Designing a minibinder against a BFN domain-containing protein from Trueperaceae

A phenylalanine projects from a helix of the target, a BFN domain-containing protein from Trueperaceae. Around it lies a largely hydrophobic site of helix and strand, bordered by loops and acidic side chains.

The target sequence, possibly a single domain of the protein: MIAASLEDIAVAGDGNQFLALLKTDAGSILPIFIDAFQAISISAGRSGDDPGRPMTHDLILSMIELFGAKIDRIEITDIVEGVYFAMLVIERQGVNFEIDARPSDALAVAVRSQAPILIAEHVVEQNALVDDYGGNAFEA

The starting binder, a helical design of 77 residues: SYREFARAGRRQLVEAYRSEESRREVLRAAREIAELSKEQRRELLREAREAGNPDGVYGLLFAFVIADSIRRRRAAQ

Folding the sequences together gives this model.
Amino acid sequence: MIAASLEDIAVAGDGNQFLALLKTDAGSILPIFIDAFQAISISAGRSGDDPGRPMTHDLILSMIELFGAKIDRIEITDIVEGVYFAMLVIERQGVNFEIDARPSDALAVAVRSQAPILIAEHVVEQNALVDDYGGNAFEA
Amino acid sequence: SYREFARAGRRQLVEAYRSEESRREVLRAAREIAELSKEQRRELLREAREAGNPDGVYGLLFAFVIADSIRRRRAAQ
């Protein structure tokens, strides 16, 4: 597992594509496509912007905490046919539980809980970009 | 203006993504928001919350995502 952080959420494709950019400790960037509502949740959770009502990912954390658990970490575990797989690792009373999740939902939870983000080595080696991958999406 | 966009609902957020004209309006609003400080954005969001317009709040949050992307791209050039 390689440690990573959410570097940025990029907008691409004439403003209709969103990418979560995960920067690895080695400095490479793993871009993961997300939809607009997922981008909103990740961005708001990261910035602390208050929409006045809990978002879905706020509710998820409240439920986890109500049951006496906490987020230990998230993992980006695999990519199969262009689809990334993620895992929420939840700890309760010294025991870890693994829950399959979309990367976008795992990230939205991680930014709110400040949980570590890990990526499987084979995912980084085969899919991460060396530099700034992104050129620019907007040509306004 | 970005204030007019802030009154738009969540459905207009989806429509902005499907319509070229609406998408251009969203991008124009996001460019204006990109010039705002963090405190100014927080105030704009607060105003939308106090107006009791939850769809406008989400419209602003969407514009913030796009505005941040614009700012980061300008800083990288």

Every structure and effect described here is computed, not measured. Each variant is made from the running best and compared with it, and all replacements are in the binder.

1. Problem: Is predicted binding diminished in the variant with p.Leu27Val, p.Leu45Val and p.Arg49Glu? Solution: Yes, diminished, and no reliable pose emerges. In the starting binder, Leu27 rests on target Phe138, Leu45 meets target Asp49, and Arg49 hydrogen-bonds to the backbone of target Asp50 while lying against Pro51 and Gly52. Valines have less reach, and glutamate brings negative charge to an acidic loop, so any of these replacements could be responsible. The starting design remains the running best.

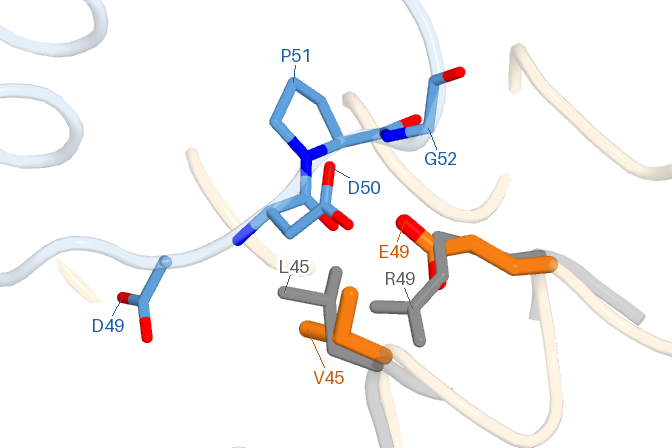
Replacements p.Arg49Glu and p.Leu45Val are overlaid on the earlier pose, with old side chains gray, new ones orange, and target Asp49, Asp50, Pro51 and Gly52 blue. Here and below, any dashes link polar atoms that lie close in one sampled model; the text follows the consensus of the predictions, so the two can differ.

2. Problem: What happens to modelled affinity when p.Arg10Tyr and p.Ser69Ile are introduced? Solution: Affinity rises. Binder Tyr10 keeps arginine's contact with target Phe37, hydrogen-bonds to its backbone and reaches target Ile40. Binder position 69 trades a hydrogen bond to the backbone of target Val11 for packing against Ile9, Ala10, Phe18 and Phe138. Nearby, binder Ile66 takes over from Val65 on target Phe18. Burying more nonpolar surface probably helps, though neither replacement can be credited alone. Both are carried forward.

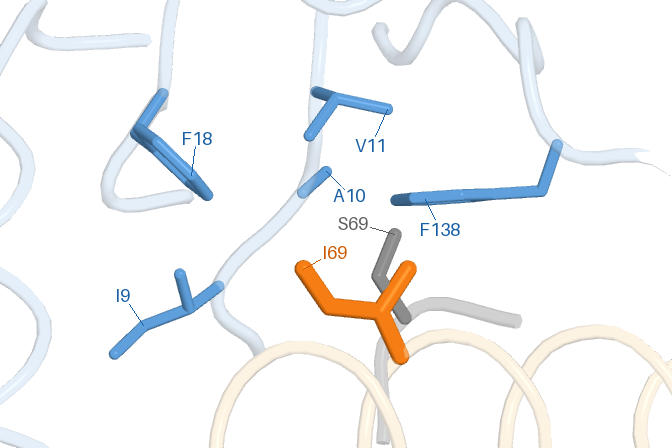
Replacement p.Ser69Ile is shown with target Ile9, Ala10, Val11, Phe18 and Phe138.

3. Problem: What is the expected affinity change for the variant with p.Arg24Gln, p.Leu45Phe and p.Tyr58Phe? Solution: A large decrease, with no dependable pose. In the running best, Leu45 lies against target Asp49 and Asp50, Tyr58 meets target Phe37 and Met55, and Arg24 has no lasting contact. A ring at 45 may crowd the loop, or the hydroxyl at 58 may be missed. The variant is dropped.

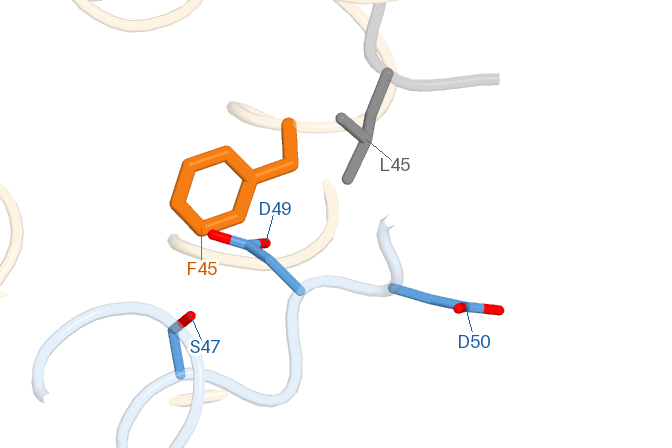
Replacement p.Leu45Phe is overlaid on the earlier pose beside target Ser47, Asp49 and Asp50.

4. Problem: Is computed binding diminished in the p.Tyr17Leu variant? Solution: No, it is about the same. On the binder's second helix, leucine gives up tyrosine's packing and backbone hydrogen bond with target Gly15 but still touches Phe138, while binder Tyr10 gains target Ala36. That hydrogen bond therefore seems dispensable. With no clear gain, the running best keeps Tyr17.

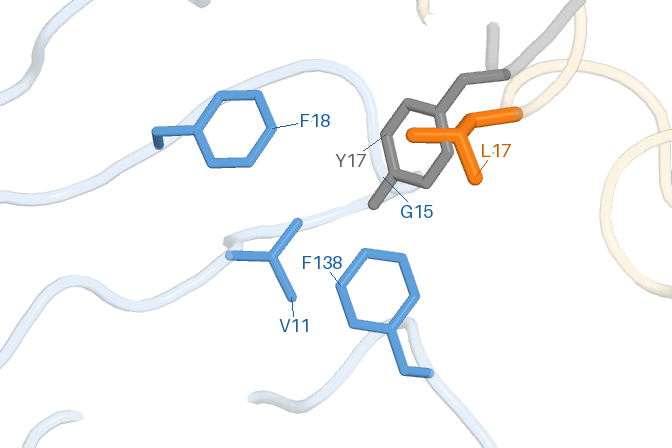
Replacement p.Tyr17Leu is shown with target Val11, Gly15, Phe18 and Phe138.

5. Problem: What happens to predicted affinity when p.Tyr17Leu comes with p.Arg24Glu and p.Arg28Ala? Solution: It rises. Binder Leu17 again rests on target Phe138, and positions 24 and 28 make no steady contact before or after. Binder Ile70 now reaches target Ala140 and binder Arg73 bonds to the backbone of target Phe138, although binder Arg23 and Ile69 lose interactions. Since leucine alone changes little, replacing the arginines appears to contribute, perhaps by easing repulsion along their arginine-rich helix. All three replacements are kept.

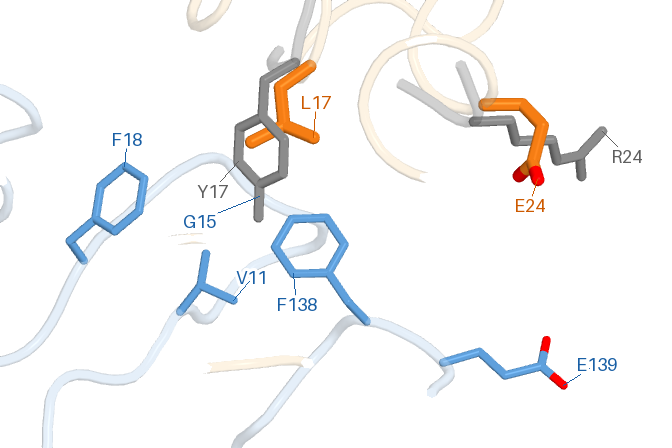
Replacements p.Tyr17Leu and p.Arg24Glu are shown with target Val11, Gly15, Phe18, Phe138 and Glu139.

6. Problem: What affinity change is expected from p.Arg31Ala with p.Leu45Tyr? Solution: A steep decrease, and the binder cannot be placed with confidence. Binder Arg31 only grazes target Glu139 and Ala140, whereas Leu45 sits against target Asp49 and Asp50. Again a ring at 45 may fit poorly, but losing a positive charge near Glu139 could also matter. Neither replacement is kept.

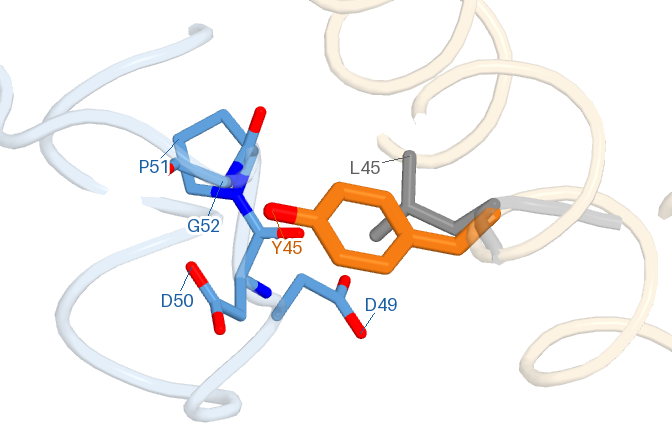
Replacement p.Leu45Tyr is overlaid on the earlier pose beside target Asp49, Asp50, Pro51 and Gly52.

7. Problem: Is modelled binding diminished in the variant with p.Arg23His, p.Leu27Met and p.Val65Ser? Solution: Yes, greatly, leaving the pose uncertain. Beforehand, binder Arg23 brushes target Asp14, Leu27 contacts target Phe138, and Val65 covers target Ala39 and Ile40. A small polar serine seems ill suited to that hydrophobic helix face, though its effect cannot be separated from the others. The running best stands.

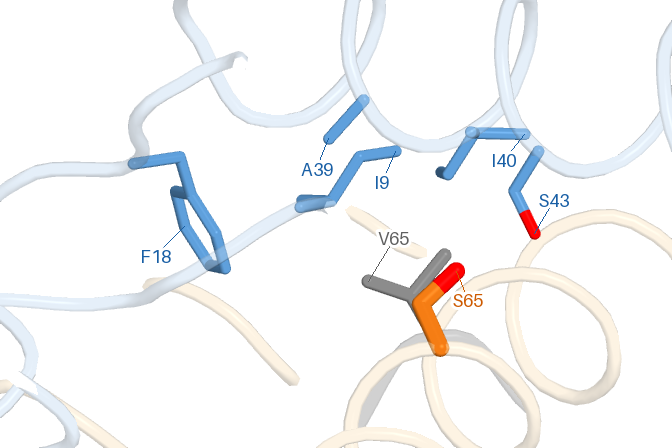
Replacement p.Val65Ser is overlaid on the earlier pose near target Ile9, Phe18, Ala39, Ile40 and Ser43.

8. Problem: What happens to computed affinity when p.Tyr10Val, p.Leu61Glu and p.Ile69Arg are introduced? Solution: It falls sharply, and no convincing complex forms. In the running best, Tyr10 spans target Ala36, Phe37 and Ile40, Leu61 meets target Ile40 and Asp49, and Ile69 lies on target Ala10 and Val11. Removing the ring and placing charges on mostly nonpolar surfaces plausibly undoes this packing. The variant is set aside.

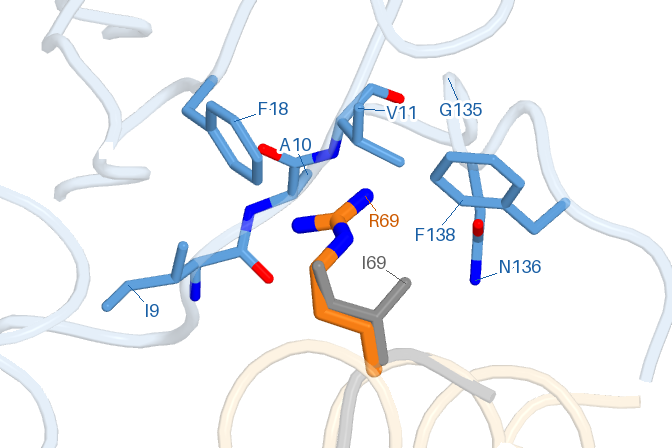
Replacement p.Ile69Arg is overlaid on the earlier pose among target residues including Ile9, Ala10, Val11 and Phe18.

9. Problem: What is the expected affinity change for the p.Leu17Ala variant? Solution: A large decrease, with no trustworthy pose. Here a single replacement is responsible. Both leucine and tyrosine at binder position 17 reach target Phe138, and alanine's methyl group is presumably too short to do so. Leu17 stays.

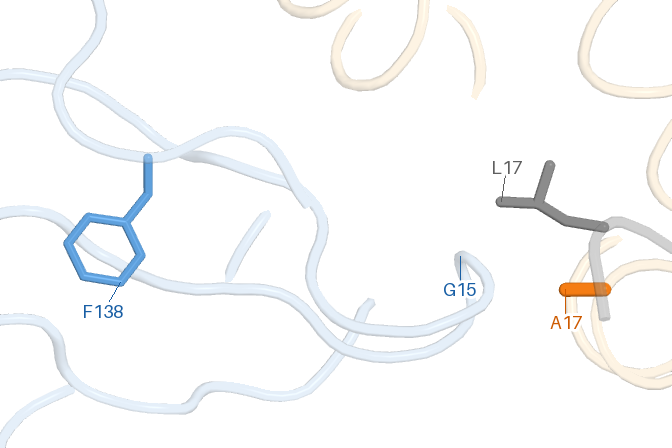
Replacement p.Leu17Ala is shown with target Gly15 and Phe138.

10. Problem: Is predicted binding diminished in the variant with p.Arg23Ile, p.Tyr58Phe and p.Phe62Ile? Solution: Yes, severely, and its placement is unresolved. Binder Arg23 has only a glancing contact with target Asp14, but Tyr58 rests on target Phe37 and Met55, and Phe62 fits among target Phe18, Ala36 and Ile40. Isoleucine may not fill the space of that flat ring. Phenylalanine at 58 again accompanies a loss without being tested alone. Nothing is carried forward.

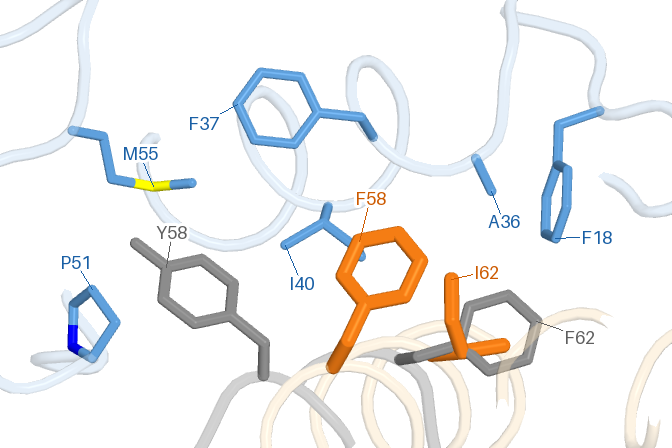
Replacements p.Phe62Ile and p.Tyr58Phe are shown with target Phe18, Ala36, Phe37, Ile40, Pro51 and Met55.

11. Problem: What happens to modelled affinity with p.Leu45Asn and p.Arg72Asn? Solution: It drops a long way, and no reliable pose remains. Binder Arg72 forms a salt bridge with target Asp8 and a hydrogen bond to the backbone of target Ile9. Short, neutral asparagine cannot make that bridge, and at binder position 45 it may also disturb packing against target Asp49 and Asp50. The running best is unchanged.

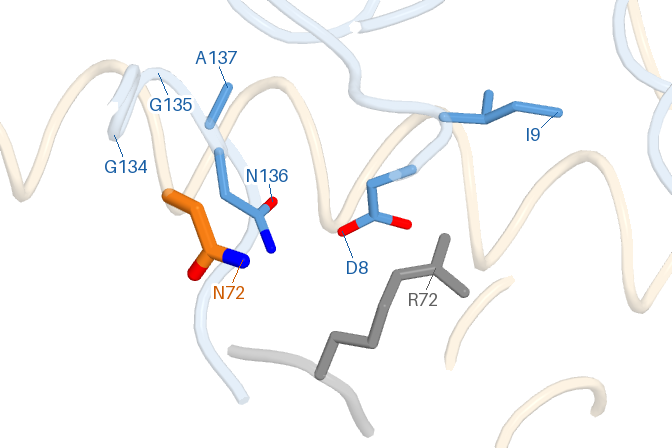
Replacement p.Arg72Asn is overlaid on the earlier pose near target Asp8, Ile9 and Gly134 through Ala137.

12. Problem: What is the expected affinity change for the p.Pro54Glu variant? Solution: An increase. Neither residue holds a contact with the target, and binder Ile70 even leaves target Ala140, so the contacts do not explain the gain. Position 54 lies early in the binder's fifth helix, which supplies much of the interface, and glutamate might stabilize that helix. The replacement joins the running best.

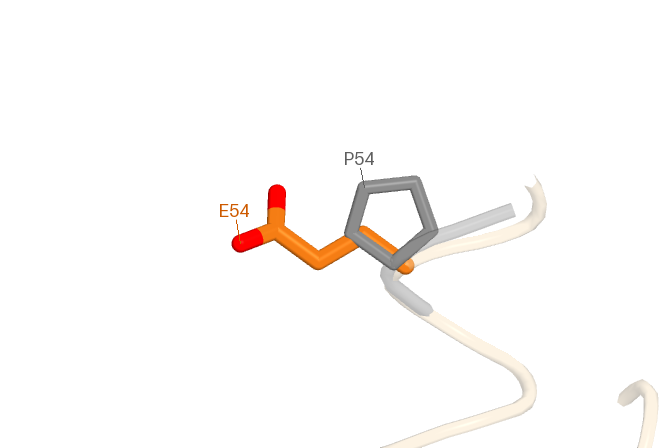
Replacement p.Pro54Glu is shown with no target residue close enough to draw.

13. Problem: Is computed binding diminished in the p.Ile33Leu variant? Solution: Yes, diminished. Position 33, in the binder's third helix, has no steady target contact with either side chain. The interface offers no explanation, though moving the side chain's branch point may disturb the binder's own packing. Ile33 is retained.

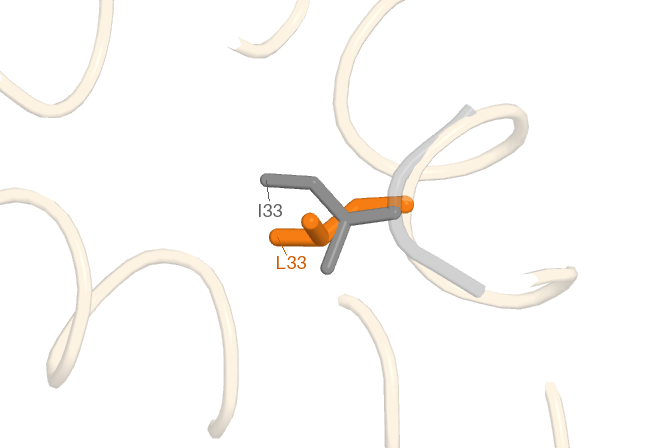
Replacement p.Ile33Leu is shown with no target residue nearby.

14. Problem: What happens to predicted affinity when p.Ile66Trp is introduced? Solution: It falls steeply. Binder Ile66 nestles against target Phe18 and Phe138. Tryptophan keeps these partners and adds target Val11 and Gly15, while binder Arg18 loses touch with target Asn16. The bulky ring may strain the fit, a reminder that touching more residues need not help. Ile66 stays.

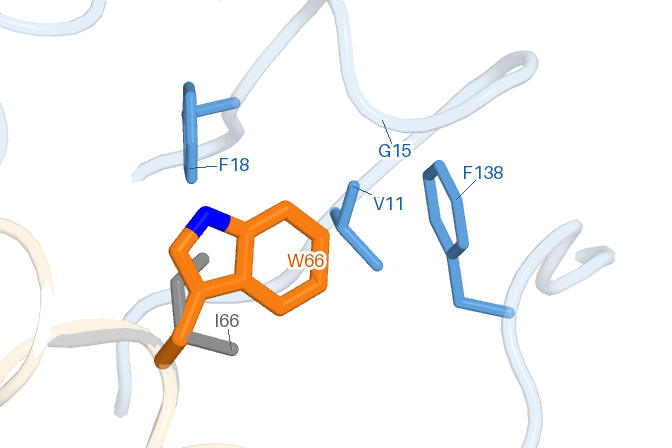
Replacement p.Ile66Trp is shown with target Val11, Gly15, Phe18 and Phe138.

15. Problem: What affinity change is expected from p.Gln12Gly, p.Ala34Val and p.Glu50Asp? Solution: A decrease. None of these positions steadily touches the target, and binder Ile69 regains target Phe138, so the contacts leave the loss unexplained. Glycine and aspartate favor helices less than the residues they replace, which may loosen the binder. The variant is dropped.

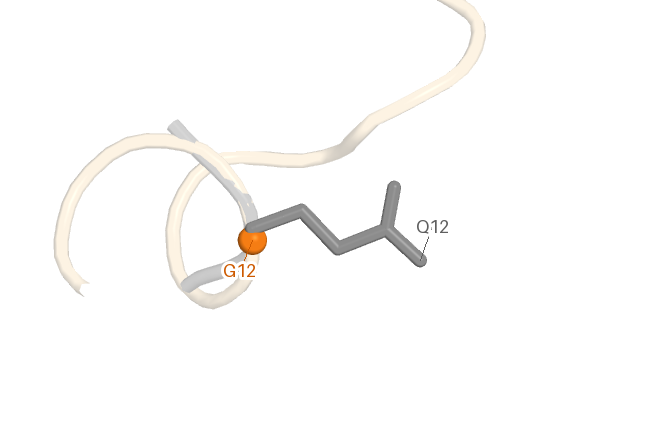
Replacement p.Gln12Gly is shown with no target residue in drawing range.

16. Problem: Is modelled binding diminished in the variant with p.Ala8Gly, p.Ala34Val and p.Ala63Leu? Solution: No; it is enhanced. These positions also lack lasting target contacts, and binder Phe62 loses target Ala36, so the cause is probably indirect. This glycine falls in a loop, where it may ease a turn, while the larger side chains at 34 and 63 may tighten packing between helices. Their separate effects are unknown, and all three are kept.

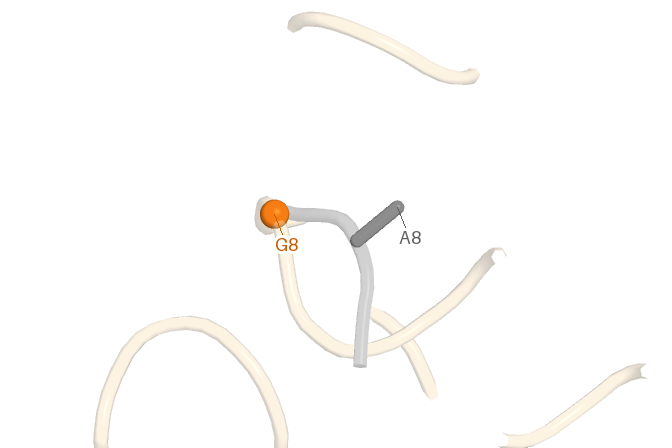
Replacement p.Ala8Gly is shown with no target residue near enough to appear.

17. Problem: What happens to computed affinity with p.Val14Phe, p.Leu17Trp and p.Phe62Tyr? Solution: It falls heavily, with no credible pose. In the running best, Val14 skims target Ala36, Leu17 meets target Phe138, and Phe62 lies against target Phe18 and Ile40. Every replacement adds bulk, and tyrosine brings a hydroxyl to a nonpolar patch, so crowding or buried polarity may be to blame. None is kept.

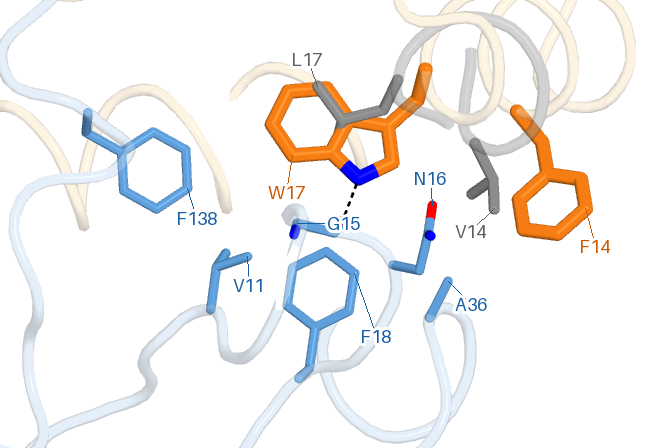
Replacements p.Leu17Trp and p.Val14Phe are shown with target Val11, Gly15, Asn16, Phe18, Ala36 and Phe138.

The best design overall is variant 16, which has a confidently modelled interface and is predicted to bind far better than the start. It carries p.Ala8Gly, p.Arg10Tyr, p.Tyr17Leu, p.Arg24Glu, p.Arg28Ala, p.Ala34Val, p.Pro54Glu, p.Ala63Leu and p.Ser69Ile.

Its sequence: SYREFARGGYRQLVEALRSEESREEVLAAAREIVELSKEQRRELLREAREAGNEDGVYGLLFLFVIADIIRRRRAAQ

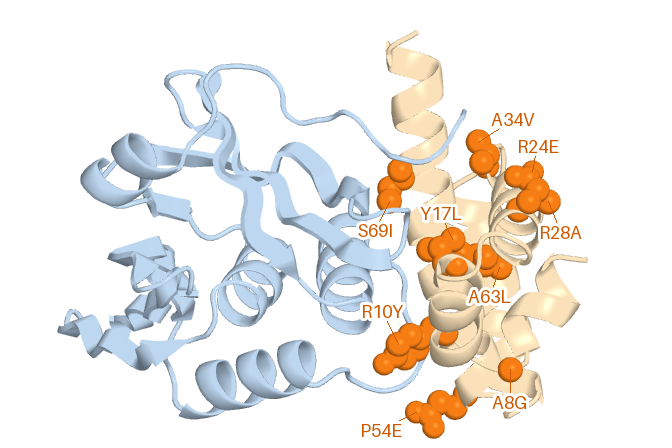
The final complex has the target in pale blue and the binder in pale orange, with side chains that differ from the start as orange spheres.

For this target, the predictions favor a closely fitted hydrophobic center. Binder aromatics Tyr10, Tyr58 and Phe62, with aliphatic Leu61 and Val65, cover the target helix around Phe37 and Ile40. Medium-sized nonpolar side chains at binder positions 17, 27 and 66 meet target Phe138, and binder Ile69 lies on the strand at target Ile9 and Ala10. At the acidic rim, binder Arg72 pairs with target Asp8, while binder Leu45 and Arg49 hold the loop at target Asp49 and Asp50. Positions away from the interface matter too, as glutamate at binder position 54 shows.

The clearest things to avoid in the binder, each tested alone, are alanine at 17, tryptophan at 66 and leucine at 33. Less certainly, because the evidence comes from combined replacements, the predictions disfavor polar or charged side chains at 61, 65 and 69, losing the arginines at 49 and 72, and replacing Leu45, Tyr58 or Phe62.